Fitting a nanobody to a YkgJ family cysteine cluster protein

This site poses a mixed chemical problem. The target, a YkgJ family cysteine cluster protein from a Leptospiraceae bacterium, presents aromatic and aliphatic side chains among charged groups and exposed backbone. A binder has to cover the greasy surfaces while satisfying the polar groups it takes away from water.

Target sequence: MPSEEDPKLFERTTVKGLRAVLSPRKSFDFSCTACGKCCRGPGSVYFTPDDLKAVEEHLGLDAAGKADLRGRLIQAEENGYYVHRAGGACRLLGSDNRCTVYPVRPLQCRTYPFWPSSFVSRTDLEALAEECPGTLKGKGRRYSLLSTARRVNKTRRQFLEAQKEPDEHFMI

Starting nanobody: EVQLVESGGGLVQAGGSLRLSCAASGSIASYFMVGWYRQAPGKQRVVVASINNVGITNYSNSVKGRFTISRDNAKNTVYLQMNSLKPEDTAVYYCWLSGFKSPDYWGQGTQVTVSS

Co-folded model of the target and the binder:
């Protein structure tokens, strides 16, 4: 159940709401600067069951390879699968500073920076801009308020859909 | 850099309730996942509950229906409401922020002891 202490996080993102958050800007701008921070950050990456399947298929893994992926690279916990980077680069980051599974990167990575929590208030948006050098610097691709709202709401829908069919691990 | 301070732990009889709080020294808004882990004596630290940046909650099977996680980004605080407590819930409870470009952050832990 969504938290009732943060109701704006769970509401649909609207053009009117974004106008207030982004003012005086008329659009959101973003382009990846290939800084590597998403893949080299010391934090964690969550993988949905569908994310795991897509990575396994993309890499063409047999049964032994699938077991290695799930046993060495990705940690299974009761609430999901994670790559805990613990001060190191993501094990899926290539030497060219690009994700080796970019077309099938996990939902968390695919949806960044269009996470609903970043667009609830100006403070949240400023935190995003501090985290990602490709946001709000006036040099990236421009997204209209409508396009931004649609992308943020799509992120909500994608995570909701990913929870409908929990992995058998979550059911234990 | 973010510092996390848990509070609300303590001794409670089986069937009782506790509310854990985790106050962050900075903004938690950009963290994809925040949650609670616990570590019982002699066991590994395991997840209890999490809430992501779209508001989706997830719970371990052992606490579903009894525990409720919430986050309040305006107060930079994460909560765990723990109802119908059992002796098996006895553990040190750790608040956790899952970084993306920043490190994961952990609290110092707060002891929860449930007597039969």
């Amino acid at each position: 159940m969504p938290s009732e202490e943060d109701p704006k996080l769970f509401e649909r993102t609207t053009v009117k709401g974004l106008r207030a958050v982004l003012s005086p800007r008329k659009s959101f701008d973003f382009s990846c600067t290939a800084c590597g921070k998403c893949c080299r950050g010391p934090g964690s990456v969550y993988f949905t069951p569908d994310d795991l399947k897509a990575v396994e298929e993309h890499l063409g893994l047999d049964a032994a390879g699938k077991a290695d992926l799930r046993g060495r690279l990705i940690q299974a916990e009761e609430n999901g699968y994670y790559v805990h980077r613990a001060g190191g680069a993501c094990r899926l980051l290539g030497s060219d500073n690009r994700c080796t599974v970019y077309p099938v990167r996990p939902l968390q990575c695919r949806t960044y920076p269009f996470w609903p929590s970043s667009f609830v208030s100006r403070t949240d948006l400023e935190a995003l801009a501090e985290e990602c050098p490709g946001t709000l610097k006036g040099k990236g691709r421009r997204y209209s308020l409508l396009s931004t709202a649609r992308r943020v709401n799509k992120t909500r829908r994608q995570f909701l859909e990913a929870q409908k069919e929990p992995d058998e691990h979550f059911m234990i | 850099e973010v510092q996390l301070v848990e509070s609300g732990g303590g001794l409670v009889q089986a069937g009782g309730s506790l509310r854990l709080s985790c106050a962050a020294s900075g903004s938690i808004a950009s963290y994809f996942m925040v949650g609670w882990y616990r570590q019982a004596p002699g066991k590994q630290r395991v997840v209890v509950a999490s809430i992501n940046n779209v508001g989706i909650t997830n719970y371990s099977n052992s606490v579903k229906g009894r525990f409720t996680i919430s986050r309040d980004n305006a107060k930079n605080t994460v909560y765990l409401q723990m109802n119908s407590l059992k002796p098996e819930d006895t553990a040190v409870y750790y608040c956790w922020l899952s970084g993306f470009k920043s490190p994961d952050y952990w609290g110092q832990g707060t002891q929860v002891t449930v007597s039969s």

Nothing here is measured: all structures and binding effects are computed predictions. Residues are numbered sequentially along each chain, not by an antibody scheme. Every edit is to the binder, and each trial modifies the current lead, the best design so far.

1. Is the Pro103Asp variant predicted to bind more tightly than the starting design? Result: Yes, and it becomes the current lead. In CDR3, aspartate rests against target Pro42 just as proline does. Elsewhere, binder Ala29 and Ser98 gain packing on target Ser117 and Tyr46, while binder Arg19 loses its salt bridge to target Glu5. Removing the proline ring may let the loop settle differently, though the local contact does not explain the gain.

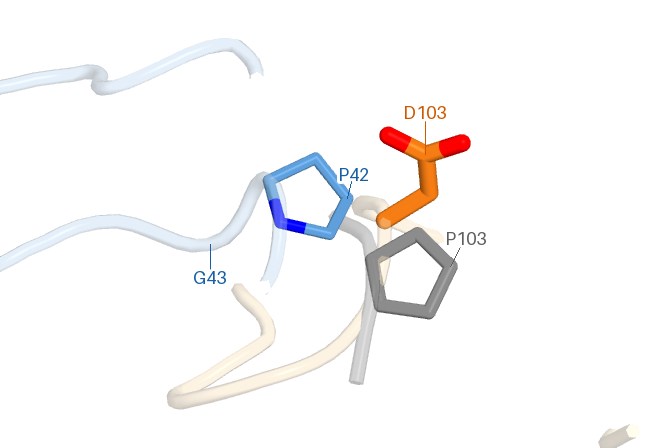
Pro103Asp beside target Pro42 and Gly43, with the old side chain gray, the new one orange and target residues blue. In every panel, a dashed line is a polar contact in that particular model; the text counts only contacts that most of the models share.

2. What do Asn53Arg and Ile56Thr together do to target engagement? Result: They probably weaken it. In CDR2, Arg53 keeps the contacts with target Trp115 and Ser117 and adds a salt bridge to Glu131. Thr56, however, retains only Gln163 of isoleucine's target partners, losing Phe159 and Leu160, and the pose shifts. Lost nonpolar packing may outweigh the new charge pair.

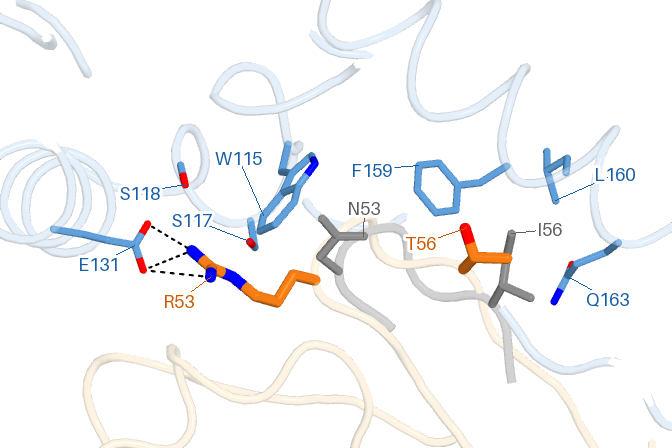
Asn53Arg and Ile56Thr with target Trp115, Ser117, Glu131, Phe159, Leu160 and Gln163.

3. Would you expect Asn53Asp with Gly99Asp to destabilise the complex? Result: Yes, probably severely. In the lead, Asn53 lies against target Trp115, and both positions make backbone hydrogen bonds, to target Ser117 and Ser44 respectively. The variant has no reliable placement. Burying negative charge may be costly, but neither edit can be singled out.

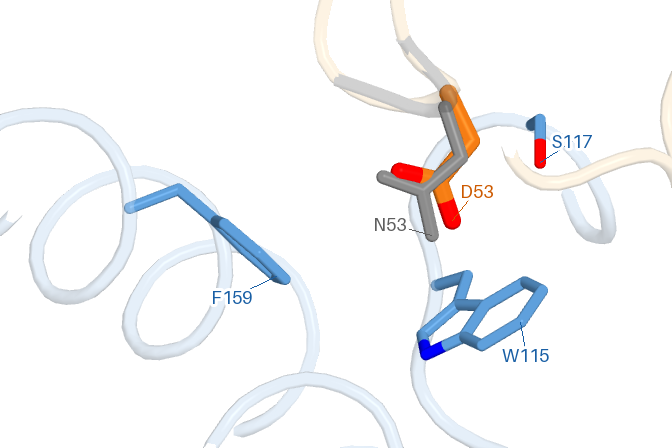
Asn53Asp, laid onto the earlier design's pose, near target Trp115, Ser117 and Phe159.

4. Is binding better after Ile56Thr alone, or not? Result: It is predicted to be far worse. Isoleucine covers target Phe159, Leu160 and Gln163, and with the smaller, polar threonine no dependable pose emerges. This patch appears to need hydrocarbon, and Arg53 may have softened the damage in trial 2.

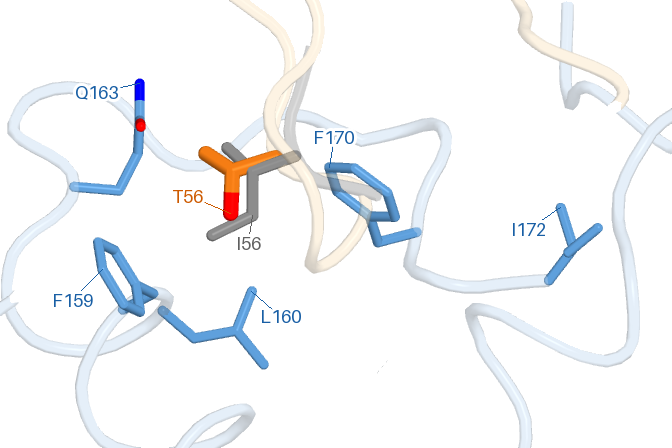
Ile56Thr facing target Phe159, Leu160 and Gln163.

5. Does Lys101Arg bring about stronger binding? Result: No, predicted binding about matches the current lead, which keeps its lysine. Both long, positive side chains lie along target Lys37, Cys38 and Glu131 and hydrogen-bond to the Glu131 backbone, so they seem interchangeable at this CDR3 position.

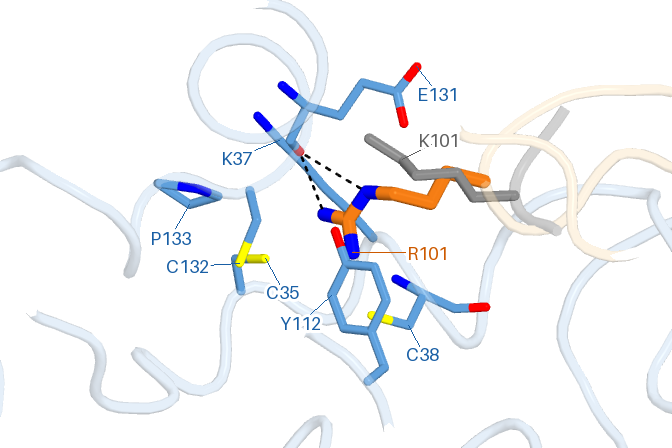
Lys101Arg among target Lys37, Cys38 and Glu131.

6. Would Asn58Val be a gain or a loss for binding? Result: A predicted loss. Asparagine, in CDR2, sits against target Tyr81 and Met171, whereas valine meets Asn79 instead. Binder Ser27 also loses its hydrogen bond to target Asp124. A branched, nonpolar side chain may be a poor fit beside that polar loop residue.

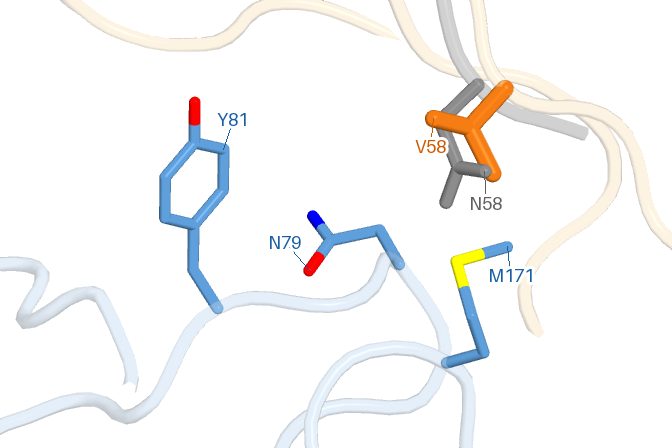
Asn58Val near target Asn79, Tyr81 and Met171.

7. Does the variant with Phe32Val and Ser98Asp bind more tightly than the current lead? Result: No, modelled binding is far weaker. The CDR1 ring of Phe32 nestles among target Tyr46, Gln108, Trp115, Phe159 and Ile172, while Ser98 hydrogen-bonds to Tyr46. The variant cannot be placed with confidence. Valine could leave a cavity and aspartate could bury a charge, and either might be responsible.

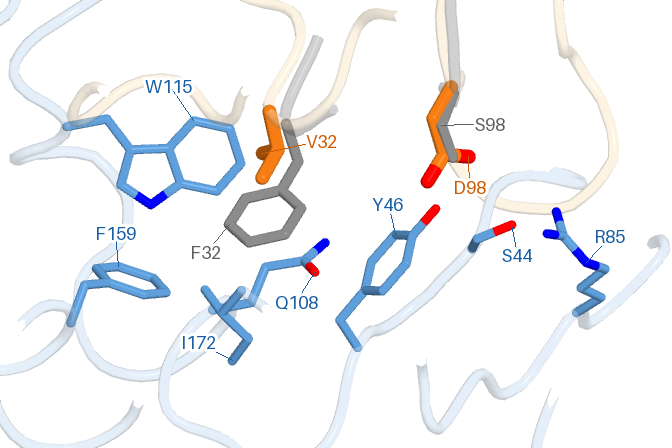
Phe32Val and Ser98Asp, laid onto the earlier design's pose, with target Tyr46, Gln108, Trp115 and Phe159.

8. What follows for target engagement from Asn52Gly? Result: Probably much weaker engagement, with no trustworthy pose. Asn52 only grazes target Leu9, Phe159 and Ile172, so its contacts do not explain the size of the loss. Glycine may make CDR2 too flexible.

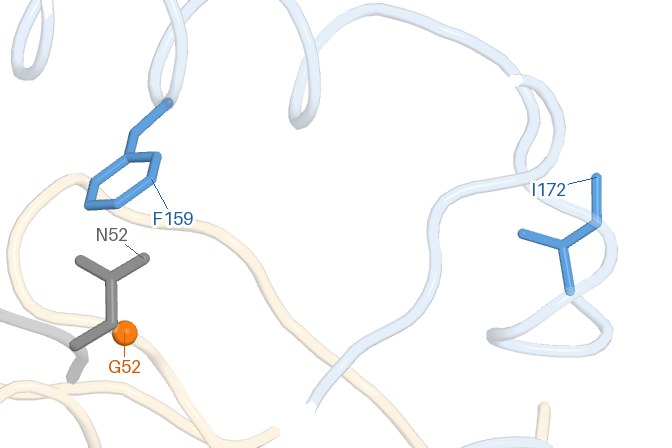
Asn52Gly near target Phe159 and Ile172.

9. Would you expect Ile56Val to destabilise the complex? Result: Yes, the complex is likely less stable. Valine still reaches target Phe159, Leu160 and Gln163, but with one carbon fewer it presumably covers them less fully. It fares better than the similarly shaped threonine, suggesting that both size and nonpolar character matter.

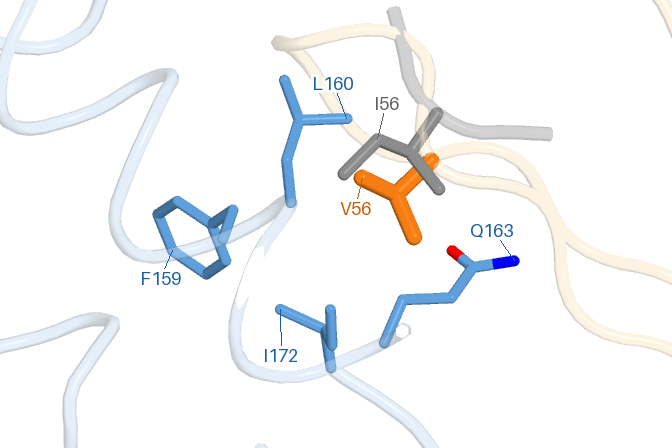
Ile56Val against target Phe159, Leu160 and Gln163.

10. Is binding better after Thr57Leu and Lys101Thr, or not? Result: Better, by prediction, and both edits enter the current lead. Thr57 only brushes target Gln163, whereas leucine lies against Glu4 and Glu5. Thr101 keeps lysine's contacts with target Lys37 and Cys38, adds Tyr112, and hydrogen-bonds to the side chain of Glu131 instead of its backbone. Binder Asn52 also gains a hydrogen bond to target Tyr81. The credit cannot be divided between the edits.

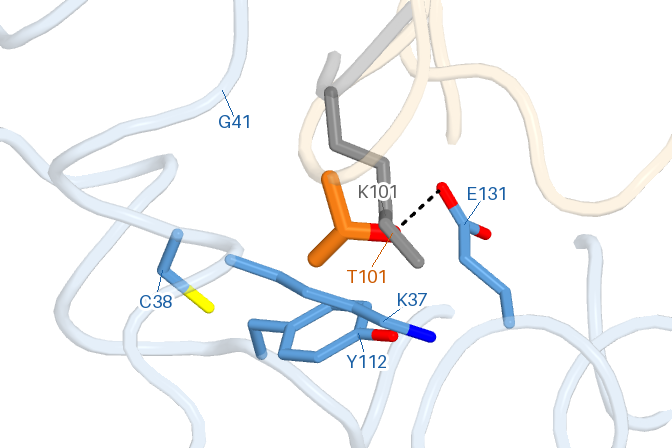
Lys101Thr among target Lys37, Cys38, Tyr112 and Glu131.

11. Do Ile56Trp and Asp104His bring about stronger binding? Result: No, predicted binding weakens greatly. Tryptophan picks up target Tyr81 but gives up Phe10 and Leu160, and the pose shifts. In CDR3, histidine loses aspartate's hydrogen bond to target Ser44 and its salt bridge to Arg85. Excess bulk, the lost polar pairing or both could be the cause.

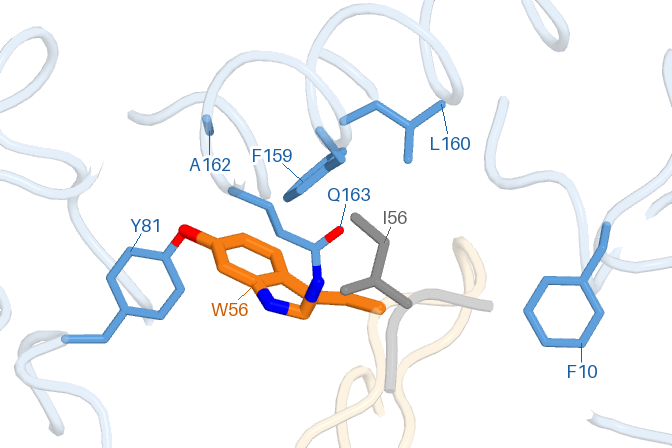
Ile56Trp with target Phe10, Tyr81, Phe159, Leu160 and Gln163.

12. Would Gly55Leu be a gain or a loss for binding? Result: A large predicted loss. Glycine makes only glancing contact with target Leu9 and Phe10, and the leucine variant finds no convincing pose. The CDR2 turn may lack room for a side chain, or may need backbone angles that glycine adopts most easily.

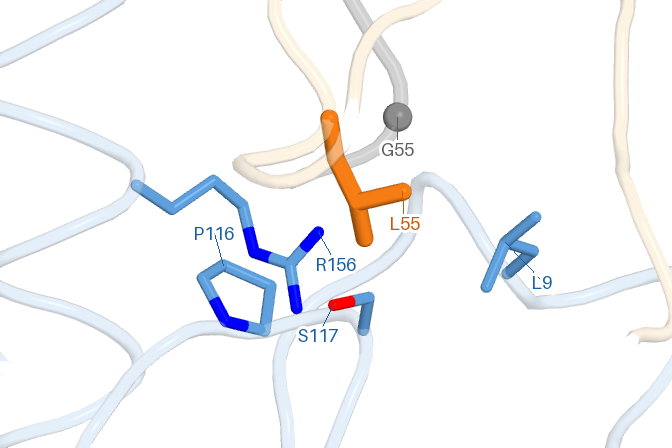
Gly55Leu near target Leu9, Pro116, Ser117 and Arg156.

13. Does the variant with Tyr31Ser and Phe32Arg bind more tightly than the current lead? Result: No, computed binding is far weaker and the pose is uncertain. Tyr31 merely skims target Trp115 and Ser117, while Phe32 sits in a largely aromatic pocket that includes Tyr46, Tyr81, Trp115 and Phe159. As in trial 7, losing the Phe32 ring is a plausible cause, but it is never tested alone.

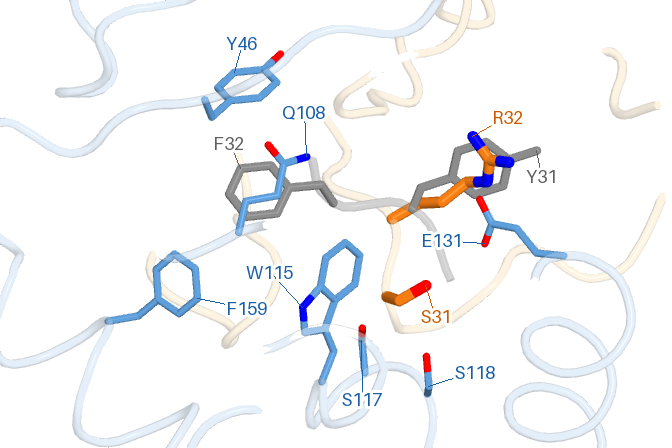
Tyr31Ser and Phe32Arg, laid onto the earlier design's pose, with target Tyr46, Trp115, Ser117 and Phe159.

14. What does Thr101Glu mean for target engagement? Result: Probably far weaker engagement. Threonine's packing and its hydrogen bond to target Glu131 give way to a carboxylate close to that same glutamate. Repulsion is the likely reason, since lysine, arginine and threonine are all tolerated here.

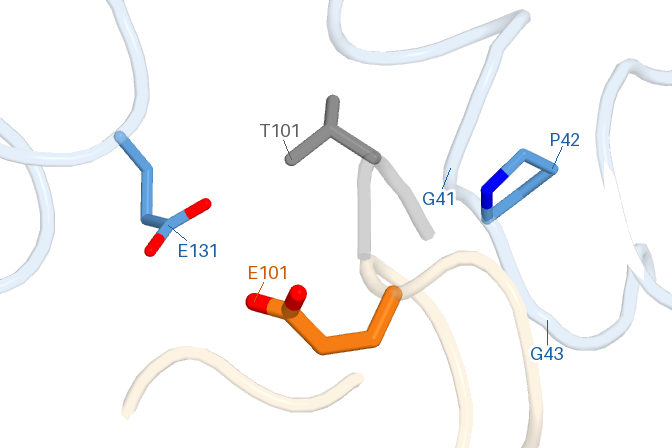
Thr101Glu, with the old binder laid onto the new pose, near target Gly41, Pro42, Gly43 and Glu131.

15. Would you expect Val54Ile with Asp104Thr to destabilise the complex? Result: Yes, probably by a wide margin. Isoleucine keeps valine's contacts with target Pro116, Arg156 and Phe159, exchanging Thr155 for Leu160. Thr104 loses the bonds to target Ser44 and Arg85, as histidine does in trial 11. That shared loss casts suspicion on replacing Asp104, although both trials include a second edit.

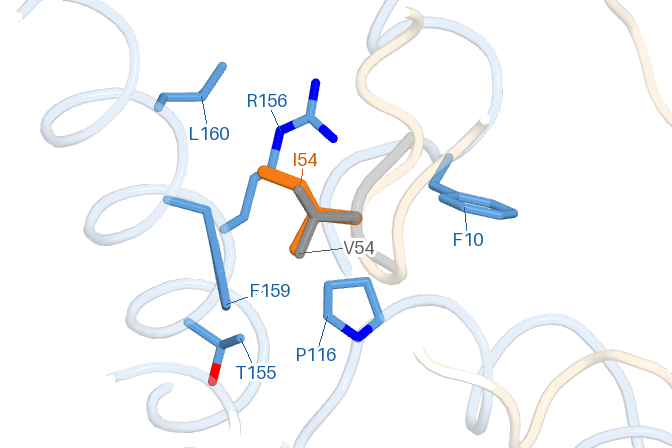
Val54Ile among target Pro116, Thr155, Arg156, Phe159 and Leu160.

16. Is binding better after Ser27Val and Val54Lys, or not? Result: It is predicted to be much worse, with no reliable pose. Valine cannot supply Ser27's side-chain hydrogen bond to target Asp124. Lysine would put a positive charge where Val54 nests against target Pro116, Phe159 and the positive Arg156. Either edit could account for the loss.

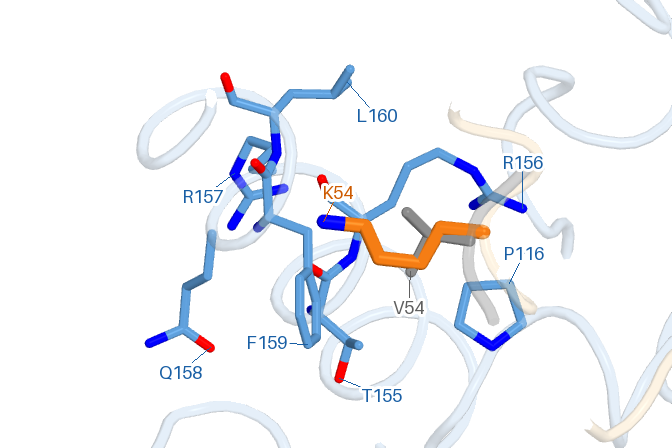
Val54Lys, laid onto the earlier design's pose, near target Pro116, Thr155, Arg156 and Phe159.

17. Does Met33Ser bring about stronger binding? Result: No, modelled binding weakens sharply. Methionine, in CDR1, lies against the rings of target Tyr46 and Tyr81, and the serine variant has no credible placement. A short, polar side chain presumably leaves those rings uncovered.

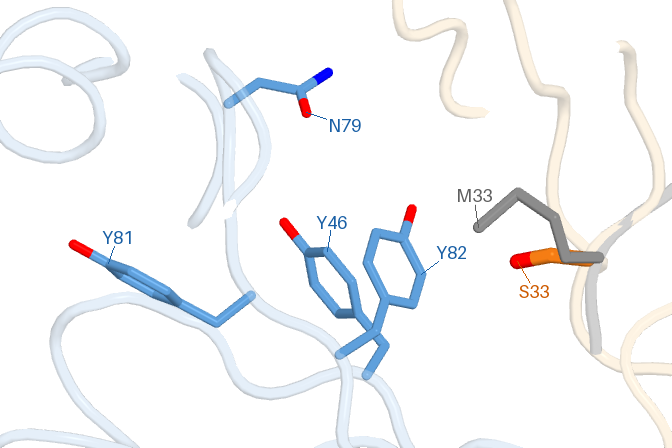
Met33Ser beside target Tyr46 and Tyr81.

18. Would Gly99Arg be a gain or a loss for binding? Result: A predicted gain, and the edit is kept. Glycine makes little contact with target Gly43, Ser44 and Gln108, whereas arginine reaches out from CDR3 to lie against Glu131 and form a salt bridge. Binder Ser30 also gains hydrogen bonds to target Ser117 and Ser118, though Ala29 and Asn53 each lose one to Ser117. Pairing with the acid probably drives the improvement.

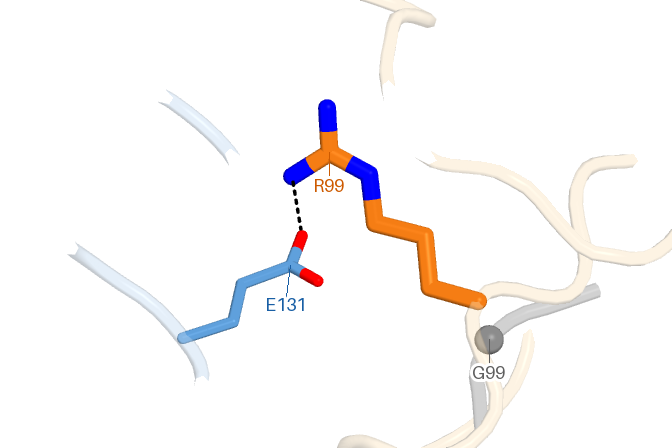
Gly99Arg with target Glu131.

The best design overall carries Thr57Leu, Gly99Arg, Lys101Thr and Pro103Asp. It is predicted to bind far better than the starting nanobody, with a confidently modelled interface.

Final nanobody: EVQLVESGGGLVQAGGSLRLSCAASGSIASYFMVGWYRQAPGKQRVVVASINNVGILNYSNSVKGRFTISRDNAKNTVYLQMNSLKPEDTAVYYCWLSRFTSDDYWGQGTQVTVSS

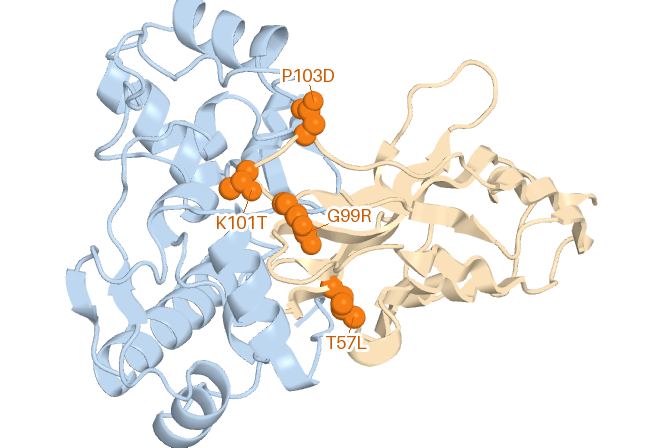
The final complex, with the target pale blue, the binder pale orange and side chains that differ from the start shown as orange spheres.

What does this target want from a binder? The predictions favor a closely fitted nonpolar core. Binder Met33 covers target Tyr46 and Tyr81, and Ile56 covers Phe159, Leu160 and Gln163. Binder Phe32 and Val54 also look worth keeping, though they are changed only in paired edits. Binder Phe100, never varied, packs against target Cys38, Tyr112 and Trp115.

Around that core, the predictions favor matched polar groups: arginine at binder position 99 for target Glu131, threonine or a positive side chain at 101, and probably aspartate at 104 for target Ser44. They also favor Asp103, Leu57 in the company of Thr101, and retaining the binder's Asn52, Gly55 and Asn58. They argue against an acid beside target Glu131, smaller or polar side chains at binder positions 33 and 56, and added bulk at 55.